The starting design is an 82-residue minibinder that sits against a DUF3726 domain-containing protein from Enterovibrio, using its second and third helices and the loop between them.

Target: MFVSHNELVTLCAKAFESLQKHCGESDAIANMVVELEMAGLGGVANFVAALQFLDEERKPVSPSIVIDLNHVEADLHGTSLLCHFPALLDVTIEQLISAKSARLTIHQCSNRHFAFGELVKLSGKGISVRMTWCNDKVPLGVEYIHNAGRRYPDIYFGDNQDIGVHDVEIELSLVPFIMDDASLSPDISAEMQAISFQRAWECGIEVDEAHWLTMKAFASRGLVENSEQSQRGAGE

Starting binder: MSAEELKEKIIEVLEEAAEDAEDDDDDDIDLKNAVGKFKYAAGQLNDADSILNILKKYLPSILKKLGDEYQDELFEIIEESK

Co-folded model of the target and the binder:
């Protein structure tokens, strides 16, 4: 089914708000989802999985954060990057004030794809980005290169990056990143993402109907739960 | 054909072909690697043109070991998507 950008942002924000997690702002979270979706990188599919995970999560441990010079290191204790990434990125960007580069290491996180939604904005601010993570299956390594002045990153699939499969390594720099092997072509190119973005703006965003209905079910829960709580309290 | 239907049909063919591969030589390993990369990329992609573009990137490695039956089925799926 096809929906507008505004329809999708609104629904994502309301679906997240229904969880009452108090971990980040629903507008920022919806923006990360829709940025990823507009680039053709499955923002909605990943968000539906994240909603189901967050709905089942009971008492998440707060992130543990350590800052050493220009290196921010965070342990998310297995919770979603979606909730915490904007704040972690802001802290990391602050390190660039005094340095030409900064590094953010995130341990034990889920939903690593959502980092794209905040990182994609940095190139217009003169900041180049390298992001890497590992998988337990092919492709064993994922590398994301988004130099300043580029609209979208190039994404490369390769070998293991010798980091944990639930970890993400992010480097911010005022100097462009250069691939070790300049003959390599990206697996998912900046051009593919730009074409997807243009199509989504011109034709609307194509969303799987089952995913759309799932998000609507989450969004409507807030109204039902409030009604039930009022009746229970009043009917003592 | 929807993007979800297209990726599911392509992934089904390629997974069966990869499971039939024995890891006997570099071409079997290249097939399994290309199938893994395709599945990961296609799992994130949400439009038919992007799915076909990423498939084209891996086709040389896939076609080296893809049996005639799987090859015919794959090209039928591609033609139906146009």
């Amino acid at each position: 089914m096809f929906v507008s950008h505004n329809e999708l942002v609104t629904l994502c924000a309301k679906a997240f708000e229904s969880l009452q997690k108090h971990c980040g702002e629903s507008d920022a979270i919806a923006n990360m989802v829709v940025e990823l979706e507009m680039a053709g990188l499955g923002g909605v599919a990943n968000f539906v999985a994240a909603l189901q995970f967050l709905d089942e999560e009971r008492k998440p441990v707060s992130p543990s954060i350590v800052i050493d010079l220009n290196h921010v290191e965070a342990d998310l204790h297995g919770t979603s990057l979606l909730c915490h990434f904007p704040a972690l990125l802001d802290v990391t960007i602050e390190q660039l004030i005094s340095a030409k580069s900064a590094r953010l290491t995130i341990h034990q996180c889920s939903n690593r794809h959502f980092a794209f939604g905040e990182l994609v904005k940095l190139s217009g601010k003169g900041i180049s980005v390298r992001m890497t993570w590992c998988n337990d299956k092919v492709p064993l390594g994922v590398e994301y290169i988004h130099n300043a002045g580029r609209r979208y990153p190039d994404i490369y699939f390769g070998d293991n990056q010798d980091i944990g499969v639930h970890d993400v390594e992010i480097e911010l720099s005022l100097v462009p990143f250069i691939m070790d092997d300049a003959s390599l072509s990206p697996d998912i190119s900046a051009e593919m993402q730009a074409i997807s973005f243009q199509r989504a703006w011109e034709c609307g965003i194509e969303v799987d109907e089952a995913h759309w209905l799932t998000m609507k079910a989450f969004a409507s829960r807030g109204l039902v739960e409030n009604s039930e709580q009022s009746q229970r309290g009043a009917g003592e | 054909m929807s993007a979800e239907e297209l990726k599911e049909k392509i992934i089904e063919v390629l997974e069966e072909a990869a499971e039939d591969a024995e890891d006997d030589d570099d071409d079997d390993i290249d097939l399994k690697n290309a199938v893994g990369k395709f599945k990961y990329a296609a799992g994130q992609l949400n439009d038919a043109d992007s799915i076909l573009n990423i498939l084209k990137k891996y086709l040389p490695s896939i076609l080296k070991k893809l049996g005639d039956e799987y090859q015919d089925e794959l090209f039928e799926i591609i033609e139906e998507s146009k």

On the binder's helix 2, Y40 hydrogen-bonds to target W133, Q44 bonds to target G42 and H113, and K37 and A41 lean on target F157. In the loop, L45 rests on target M192, N46 bonds to target E37, and D47 forms a salt bridge with target R199. From helix 3, I54, K57 and Y58 meet the target's S185 to D187 stretch.

Every structure and binding outcome here is a prediction, with no measurement behind it.

## Round 1: S50M

When S50M is introduced into the starting design, predicted binding is essentially unchanged. The helix 3 serine only grazes target M192 and S196. Methionine settles against M192, but binder L45 loses its contact with that residue, so the changes may cancel. The starting design stays.

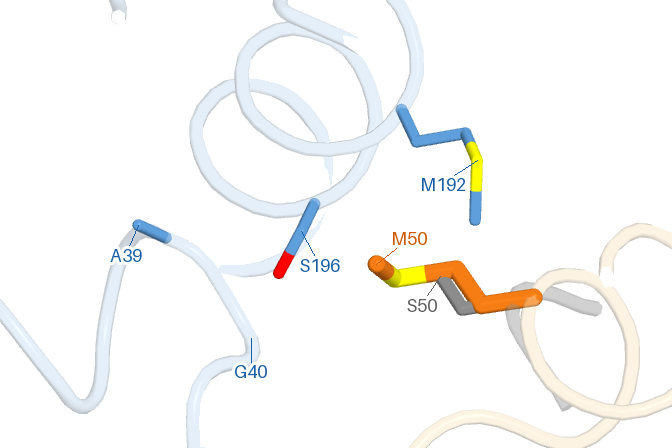
Binder S50M near target G40, M192 and S196, with the old side chain in gray, the new one in orange and target residues in blue. Here and below, any dashes link polar atoms that lie close in one sampled model; the text follows the consensus of the predictions, so the two can differ.

## Round 2: N53K

Carrying N53K, the binder is predicted to bind better than the starting design. Asparagine at this helix 3 position has no stable partner, whereas lysine lies against target M192. The hydrocarbon stretch behind lysine's charged tip probably supplies the reach and nonpolar surface that asparagine lacks. This becomes the best design so far.

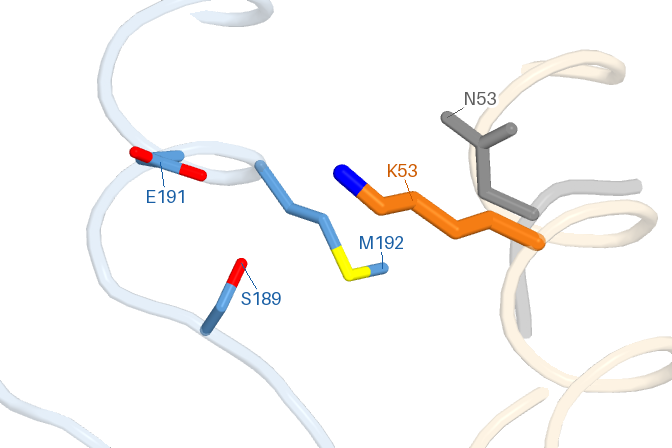
Binder N53K beside target S189, E191 and M192.

## Round 3: N33V, K53F and K57M

The predicted effect of N33V, K53F and K57M is a large drop in binding from the best design so far, and they are discarded. Beforehand, binder N33 brushes target V138, K53 rests on target M192, and K57 hydrogen-bonds to target S185. The variant cannot be placed reliably, so its contacts are unknown. Methionine cannot replace K57's hydrogen bonds, which is one possible cause.

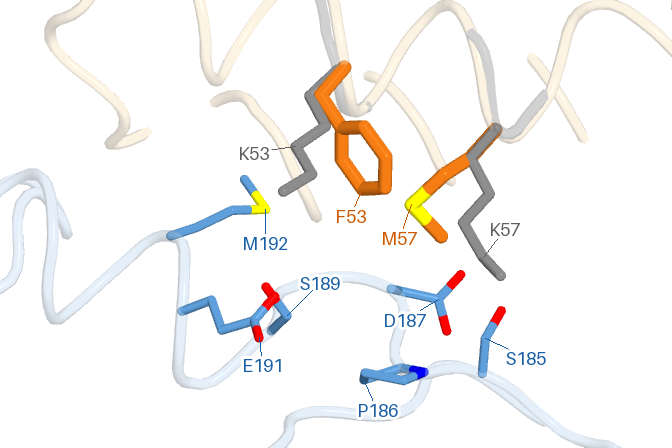
Binder K53F and K57M, overlaid on the earlier design's pose, near target S185, D187 and M192.

## Round 4: L45V

The thing to know about L45V is that it weakens the predicted interaction. The loop leucine reaches target M192, while the shorter valine only skims target G40 and L41. A new hydrogen bond from binder D47 to target S196 does not compensate. Valine, which branches close to the backbone, may be the wrong shape for this spot, and leucine stays.

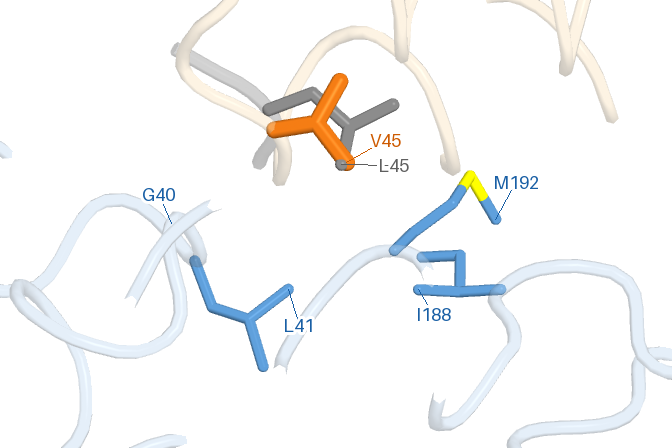
Binder L45V among target G40, L41, I188 and M192.

## Round 5: I10L, A41G and S50M

When I10L, A41G and S50M enter the best design so far, predicted binding improves, and all three are carried forward. Position 10, in helix 1, has no lasting target contact either way. A41G removes a methyl group from helix 2, loosening contact with target F157 and I188. M50 lies against target G40 and M192, and binder N46 gains a backbone hydrogen bond to that glycine, while binder L45 and I54 let go of target M192.

Perhaps the smaller residue at 41 lets the loop settle differently. S50M was neutral alone in the starting design, and no single mutation can be credited here.

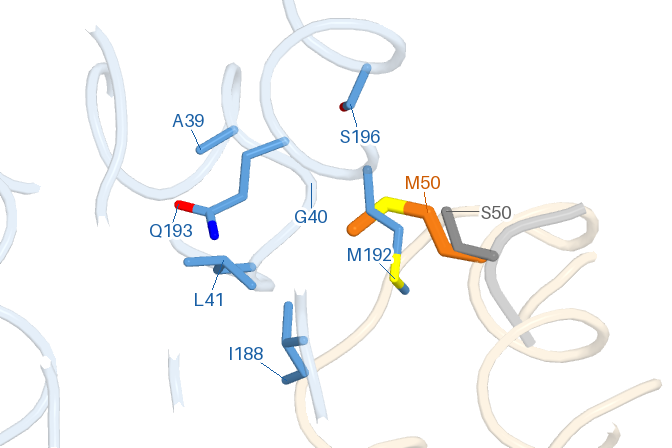
Binder S50M with target G40, L41, M192 and S196.

## Round 6: Y40V, L45F and D47K

With Y40V, L45F and D47K, the binder is expected to bind far worse than the best design so far, and none is kept. No dependable arrangement of the complex emerges, so only the old contacts offer clues. Valine cannot reproduce Y40's hydrogen bond to target W133, lysine puts a positive charge where D47 paired with target R199, and phenylalanine adds bulk to the loop. Any of these could contribute.

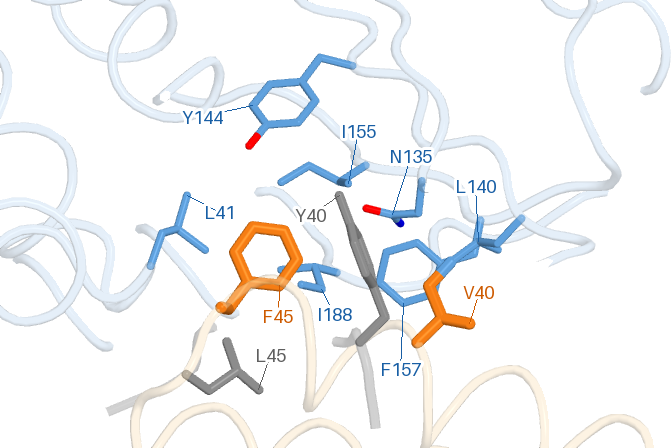
Binder Y40V and L45F near target L41, N135, F157 and I188.

## Round 7: K53R

K53R leaves computed binding comparable to the best design so far. Arginine lies against target M192 just as lysine does, which suggests that either long, flexible side chain can supply this contact. Lysine is retained.

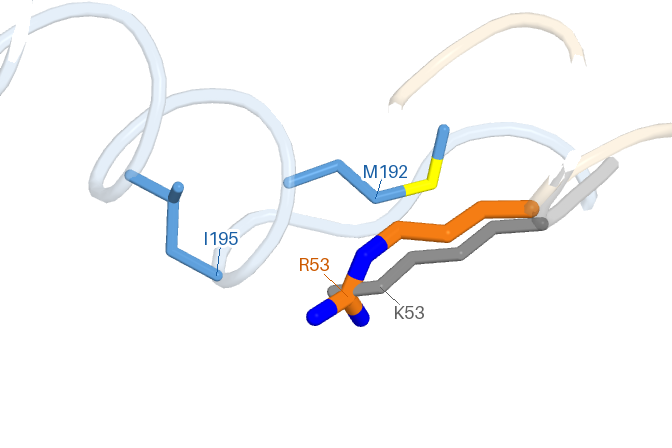
Binder K53R next to target M192 and I195.

## Round 8: N33K, Y40R and Q44F

The main point about N33K, Y40R and Q44F is that together they greatly weaken predicted binding. On helix 2, R40 keeps contact with target F157 and finds L140, but gives up the tyrosine's bond to W133 and its fit against N135, P139 and V142. F44 keeps the backbone bond to target G42 and spreads across H113, W133, V142, F157 and I188, yet loses the hydrogen bond to H113. Binder position 33 remains peripheral.

The added nonpolar contact apparently cannot make up for the specific interactions lost, and the set is dropped.

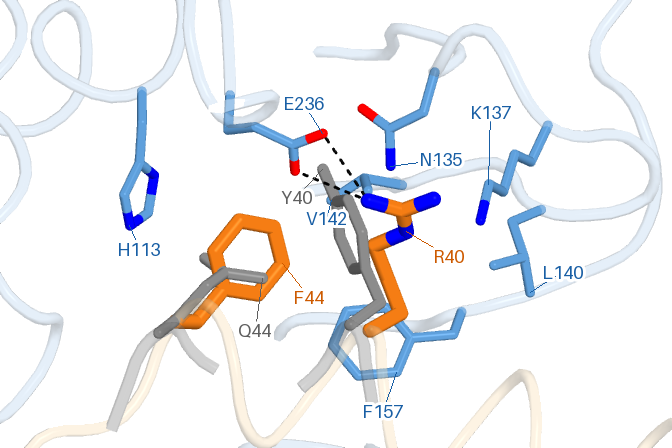
Binder Y40R and Q44F with target H113, N135, L140, V142 and F157.

## Round 9: L45F

When L45F alone goes into the best design so far, modelled binding weakens. Leucine by now makes only light contact with target G40, L41 and I188, while phenylalanine presses against G40, I188 and M192. Other binder residues gain contacts too, but Q44 loses its hold on target H113, and N46 its backbone bond to target G40. The ring seems to win space at the expense of its neighbors' hydrogen bonds, so leucine stays.

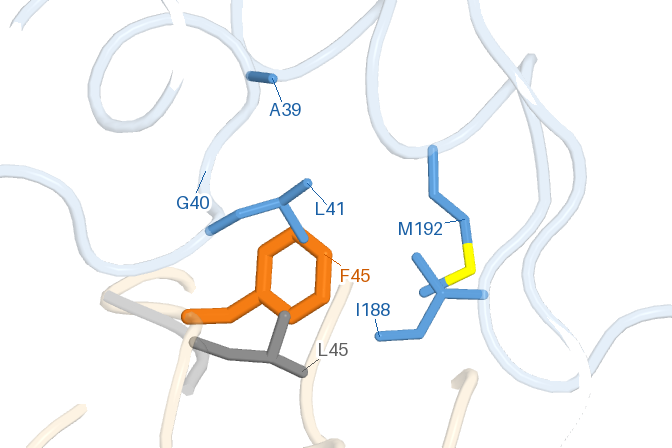
Binder L45F among target G40, L41, I188 and M192.

## Round 10: D47N

Carrying D47N, the binder is predicted to bind better than the best design so far, and the mutation is kept. The loop aspartate's salt bridge to target R199 disappears, and the neutral asparagine only brushes target G40 and S196. The contacts do not explain this gain.

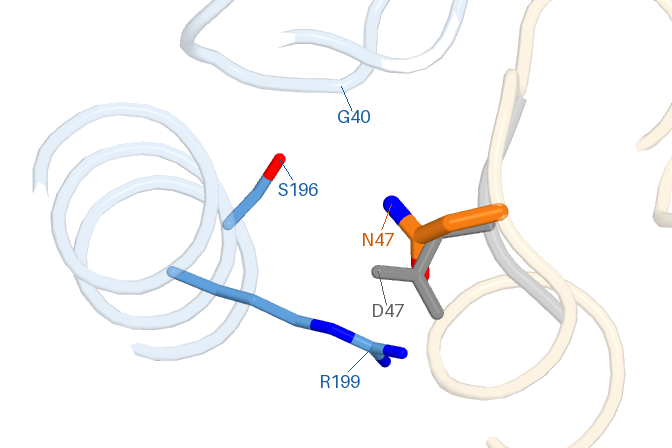
Binder D47N near target G40, S196 and R199.

## Round 11: Q44L, D49Y and M50R

The combined effect of Q44L, D49Y and M50R is sharply reduced predicted binding, so the best design so far stands. L44 keeps the backbone bond to target G42 and meets I188, but its nonpolar side chain cannot hydrogen-bond to target H113. On helix 3, Y49 loses the aspartate's faint contact with target I195, and R50 stays on target M192 while trading G40 for a bond to S196. Binder N46 also loses its bond to the backbone of target E37. The missing hydrogen bonds are plausible causes, though the mutations are not separated.

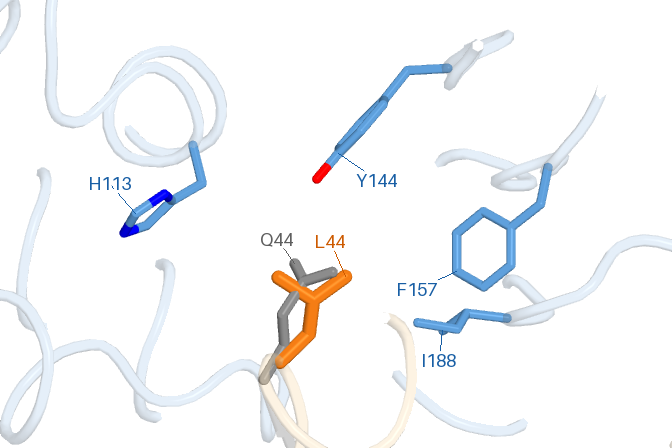
Binder Q44L with target H113, Y144, F157 and I188.

## Round 12: G36M, K53W and Y58R

What matters about G36M, K53W and Y58R is that they weaken the computed interaction, and they are left behind. On helix 2, M36 reaches target K137 and V138, where glycine made little contact. On helix 3, W53 covers target I195 as well as M192, and R58 replaces a hydrogen bond to target D187 with a salt bridge. The interface looks richer, so the contacts leave the decline unexplained.

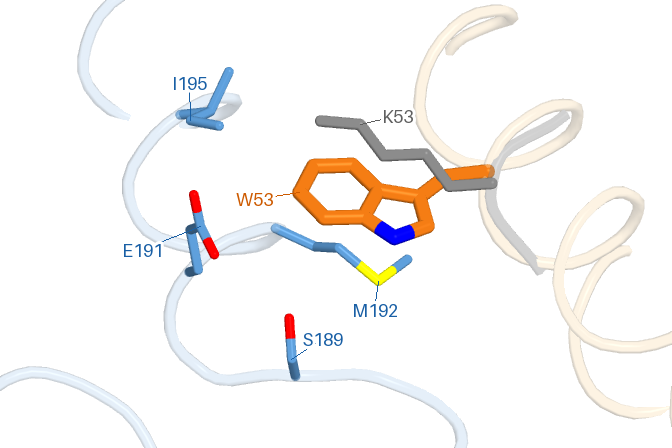
Binder K53W beside target E191, M192 and I195.

## Round 13: N46S

When N46S is introduced into the best design so far, predicted binding hardly moves. Serine preserves the loop's hydrogen bond to the side chain of target E37 and the backbone pairing with target G40. It loses the bond to E37's backbone but adds one to G40's, and binder N47 gains a bond to target S196. Either small polar residue seems able to serve here, and asparagine remains.

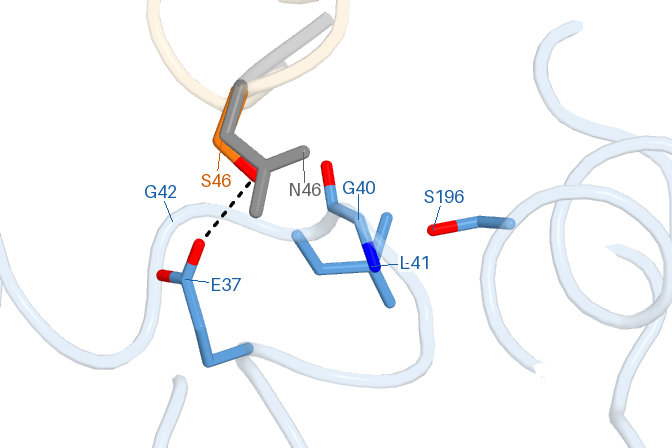
Binder N46S with target E37, G40, G42 and S196.

## Round 14: K37I, Y40N and N47Q

Bearing K37I, Y40N and N47Q, the binder is expected to bind far worse than the best design so far. I37 has only a glancing contact with target F157, where lysine lay against the ring. N40 touches target V138 but loses all of the tyrosine's partners. Q47 gains hydrogen bonds to target S196 and R199, while binder K57 exchanges its bond to target S185 for a salt bridge with D187. The losses along helix 2 probably outweigh the gains, and the set is discarded.

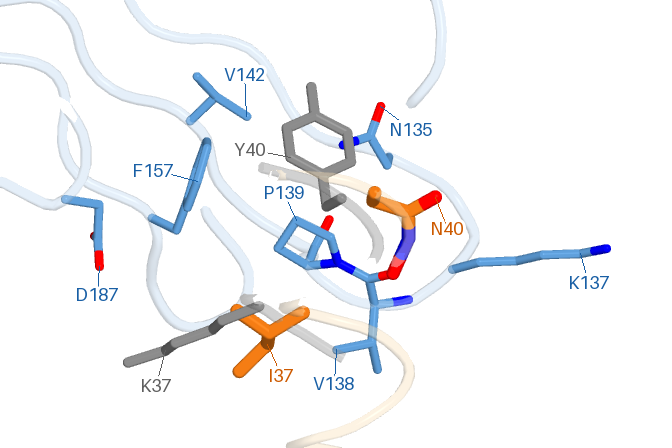
Binder Y40N and K37I near target N135, V138, P139, V142 and F157.

## Round 15: E22D, N47Y and M50N

Together, E22D, N47Y and M50N give modelled binding comparable to the best design so far, and none is adopted. Binder loop position 22 has no regular target partner before or after. Y47 makes fuller contact than asparagine, resting on target G40, S196 and R199. N50 leaves target G40 but stays against M192, hydrogen-bonding to its backbone and to S196. These gains may offset the losses, which include binder N46's bond to the backbone of target E37.

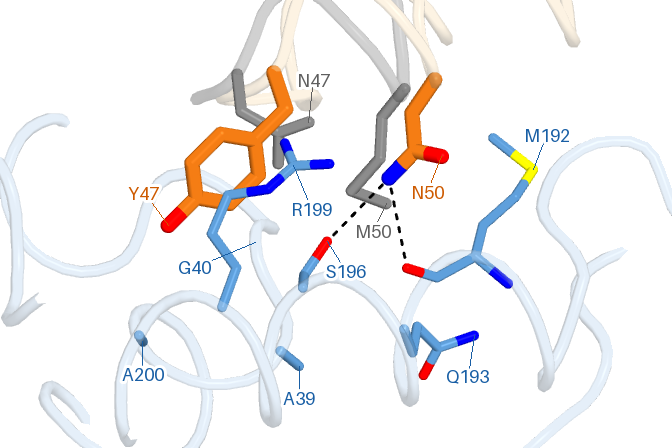
Binder M50N and N47Y with target G40, M192, S196 and R199.

## Round 16: Y40M, Q44S and N46S

The thing to know about Y40M, Q44S and N46S is that they severely weaken the predicted interaction. M40 contacts target L140 and F157 but lacks the bond to W133. S44 retains the backbone bond to target G42 but no longer reaches H113, and binder K37 comes off target F157. S46 still bonds to target E37 and G40. Since N46S was neutral alone, the helix 2 mutations are the likelier cause. None is carried forward.

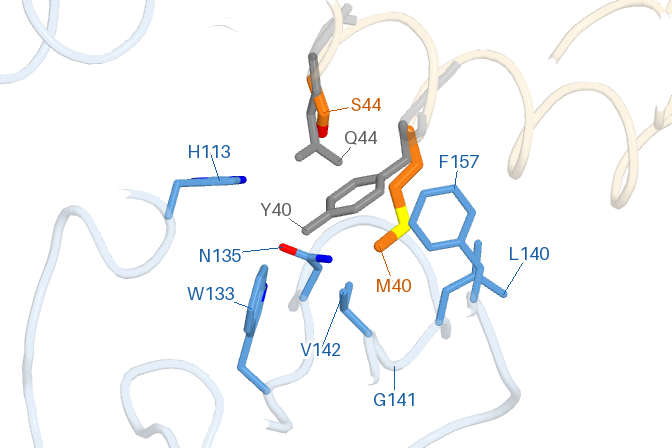
Binder Y40M and Q44S near target H113, W133, L140 and F157.

## Round 17: L45M

When L45M is placed in the best design so far, predicted binding is about the same. Methionine sits more firmly on target I188 than leucine does, and its neighbors add contacts, including a bond from binder N47 to target S196. Its flexibility may let it fit without breaking the hydrogen bonds that phenylalanine disturbed. Leucine is kept.

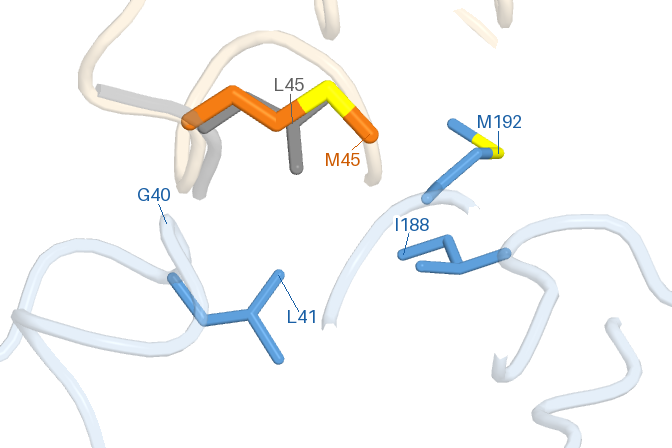
Binder L45M among target G40, L41, I188 and M192.

## The final design

The best design overall comes from round 10 and carries I10L, A41G, D47N, S50M and N53K. It is predicted to bind far better than the start, and its interface is modelled with confidence.

Final binder: MSAEELKEKLIEVLEEAAEDAEDDDDDDIDLKNAVGKFKYGAGQLNNADMILKILKKYLPSILKKLGDEYQDELFEIIEESK

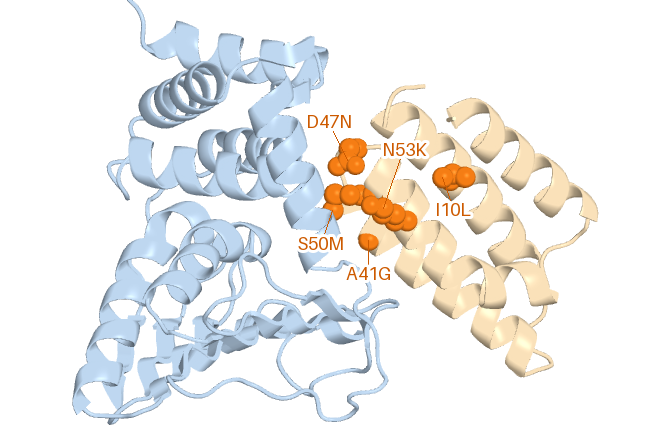
The final complex, with the target in pale blue, the binder in pale orange and side chains that differ from the start as orange spheres.

## What this target wants

On helix 2, the predictions favor tyrosine at binder position 40, with a ring for the patch around target P139, V142 and F157 and a hydroxyl for W133. They favor glutamine at 44, long and polar enough to bond to target H113, with K37 adding contact on target F157. Every variant that replaces Y40 or Q44 fares far worse, although each also carries other mutations.

In the binder's loop, they favor leucine or methionine at 45, and asparagine or serine at 46 to bond with target E37 and G40. At 47, neutral asparagine beats aspartate despite the lost salt bridge.

On helix 3, they favor lysine or arginine at 53 against target M192. Binder M50 shares that surface, though asparagine is tolerated there in one combination. K57 and Y58 supply hydrogen bonds to target S185 and D187, and the combinations that replace either do worse.

The predictions argue against valine or phenylalanine at binder position 45, and against trading the hydrogen bonds of Y40 and Q44 for other contacts. Several variants gain contacts with the target and are still predicted to bind less well.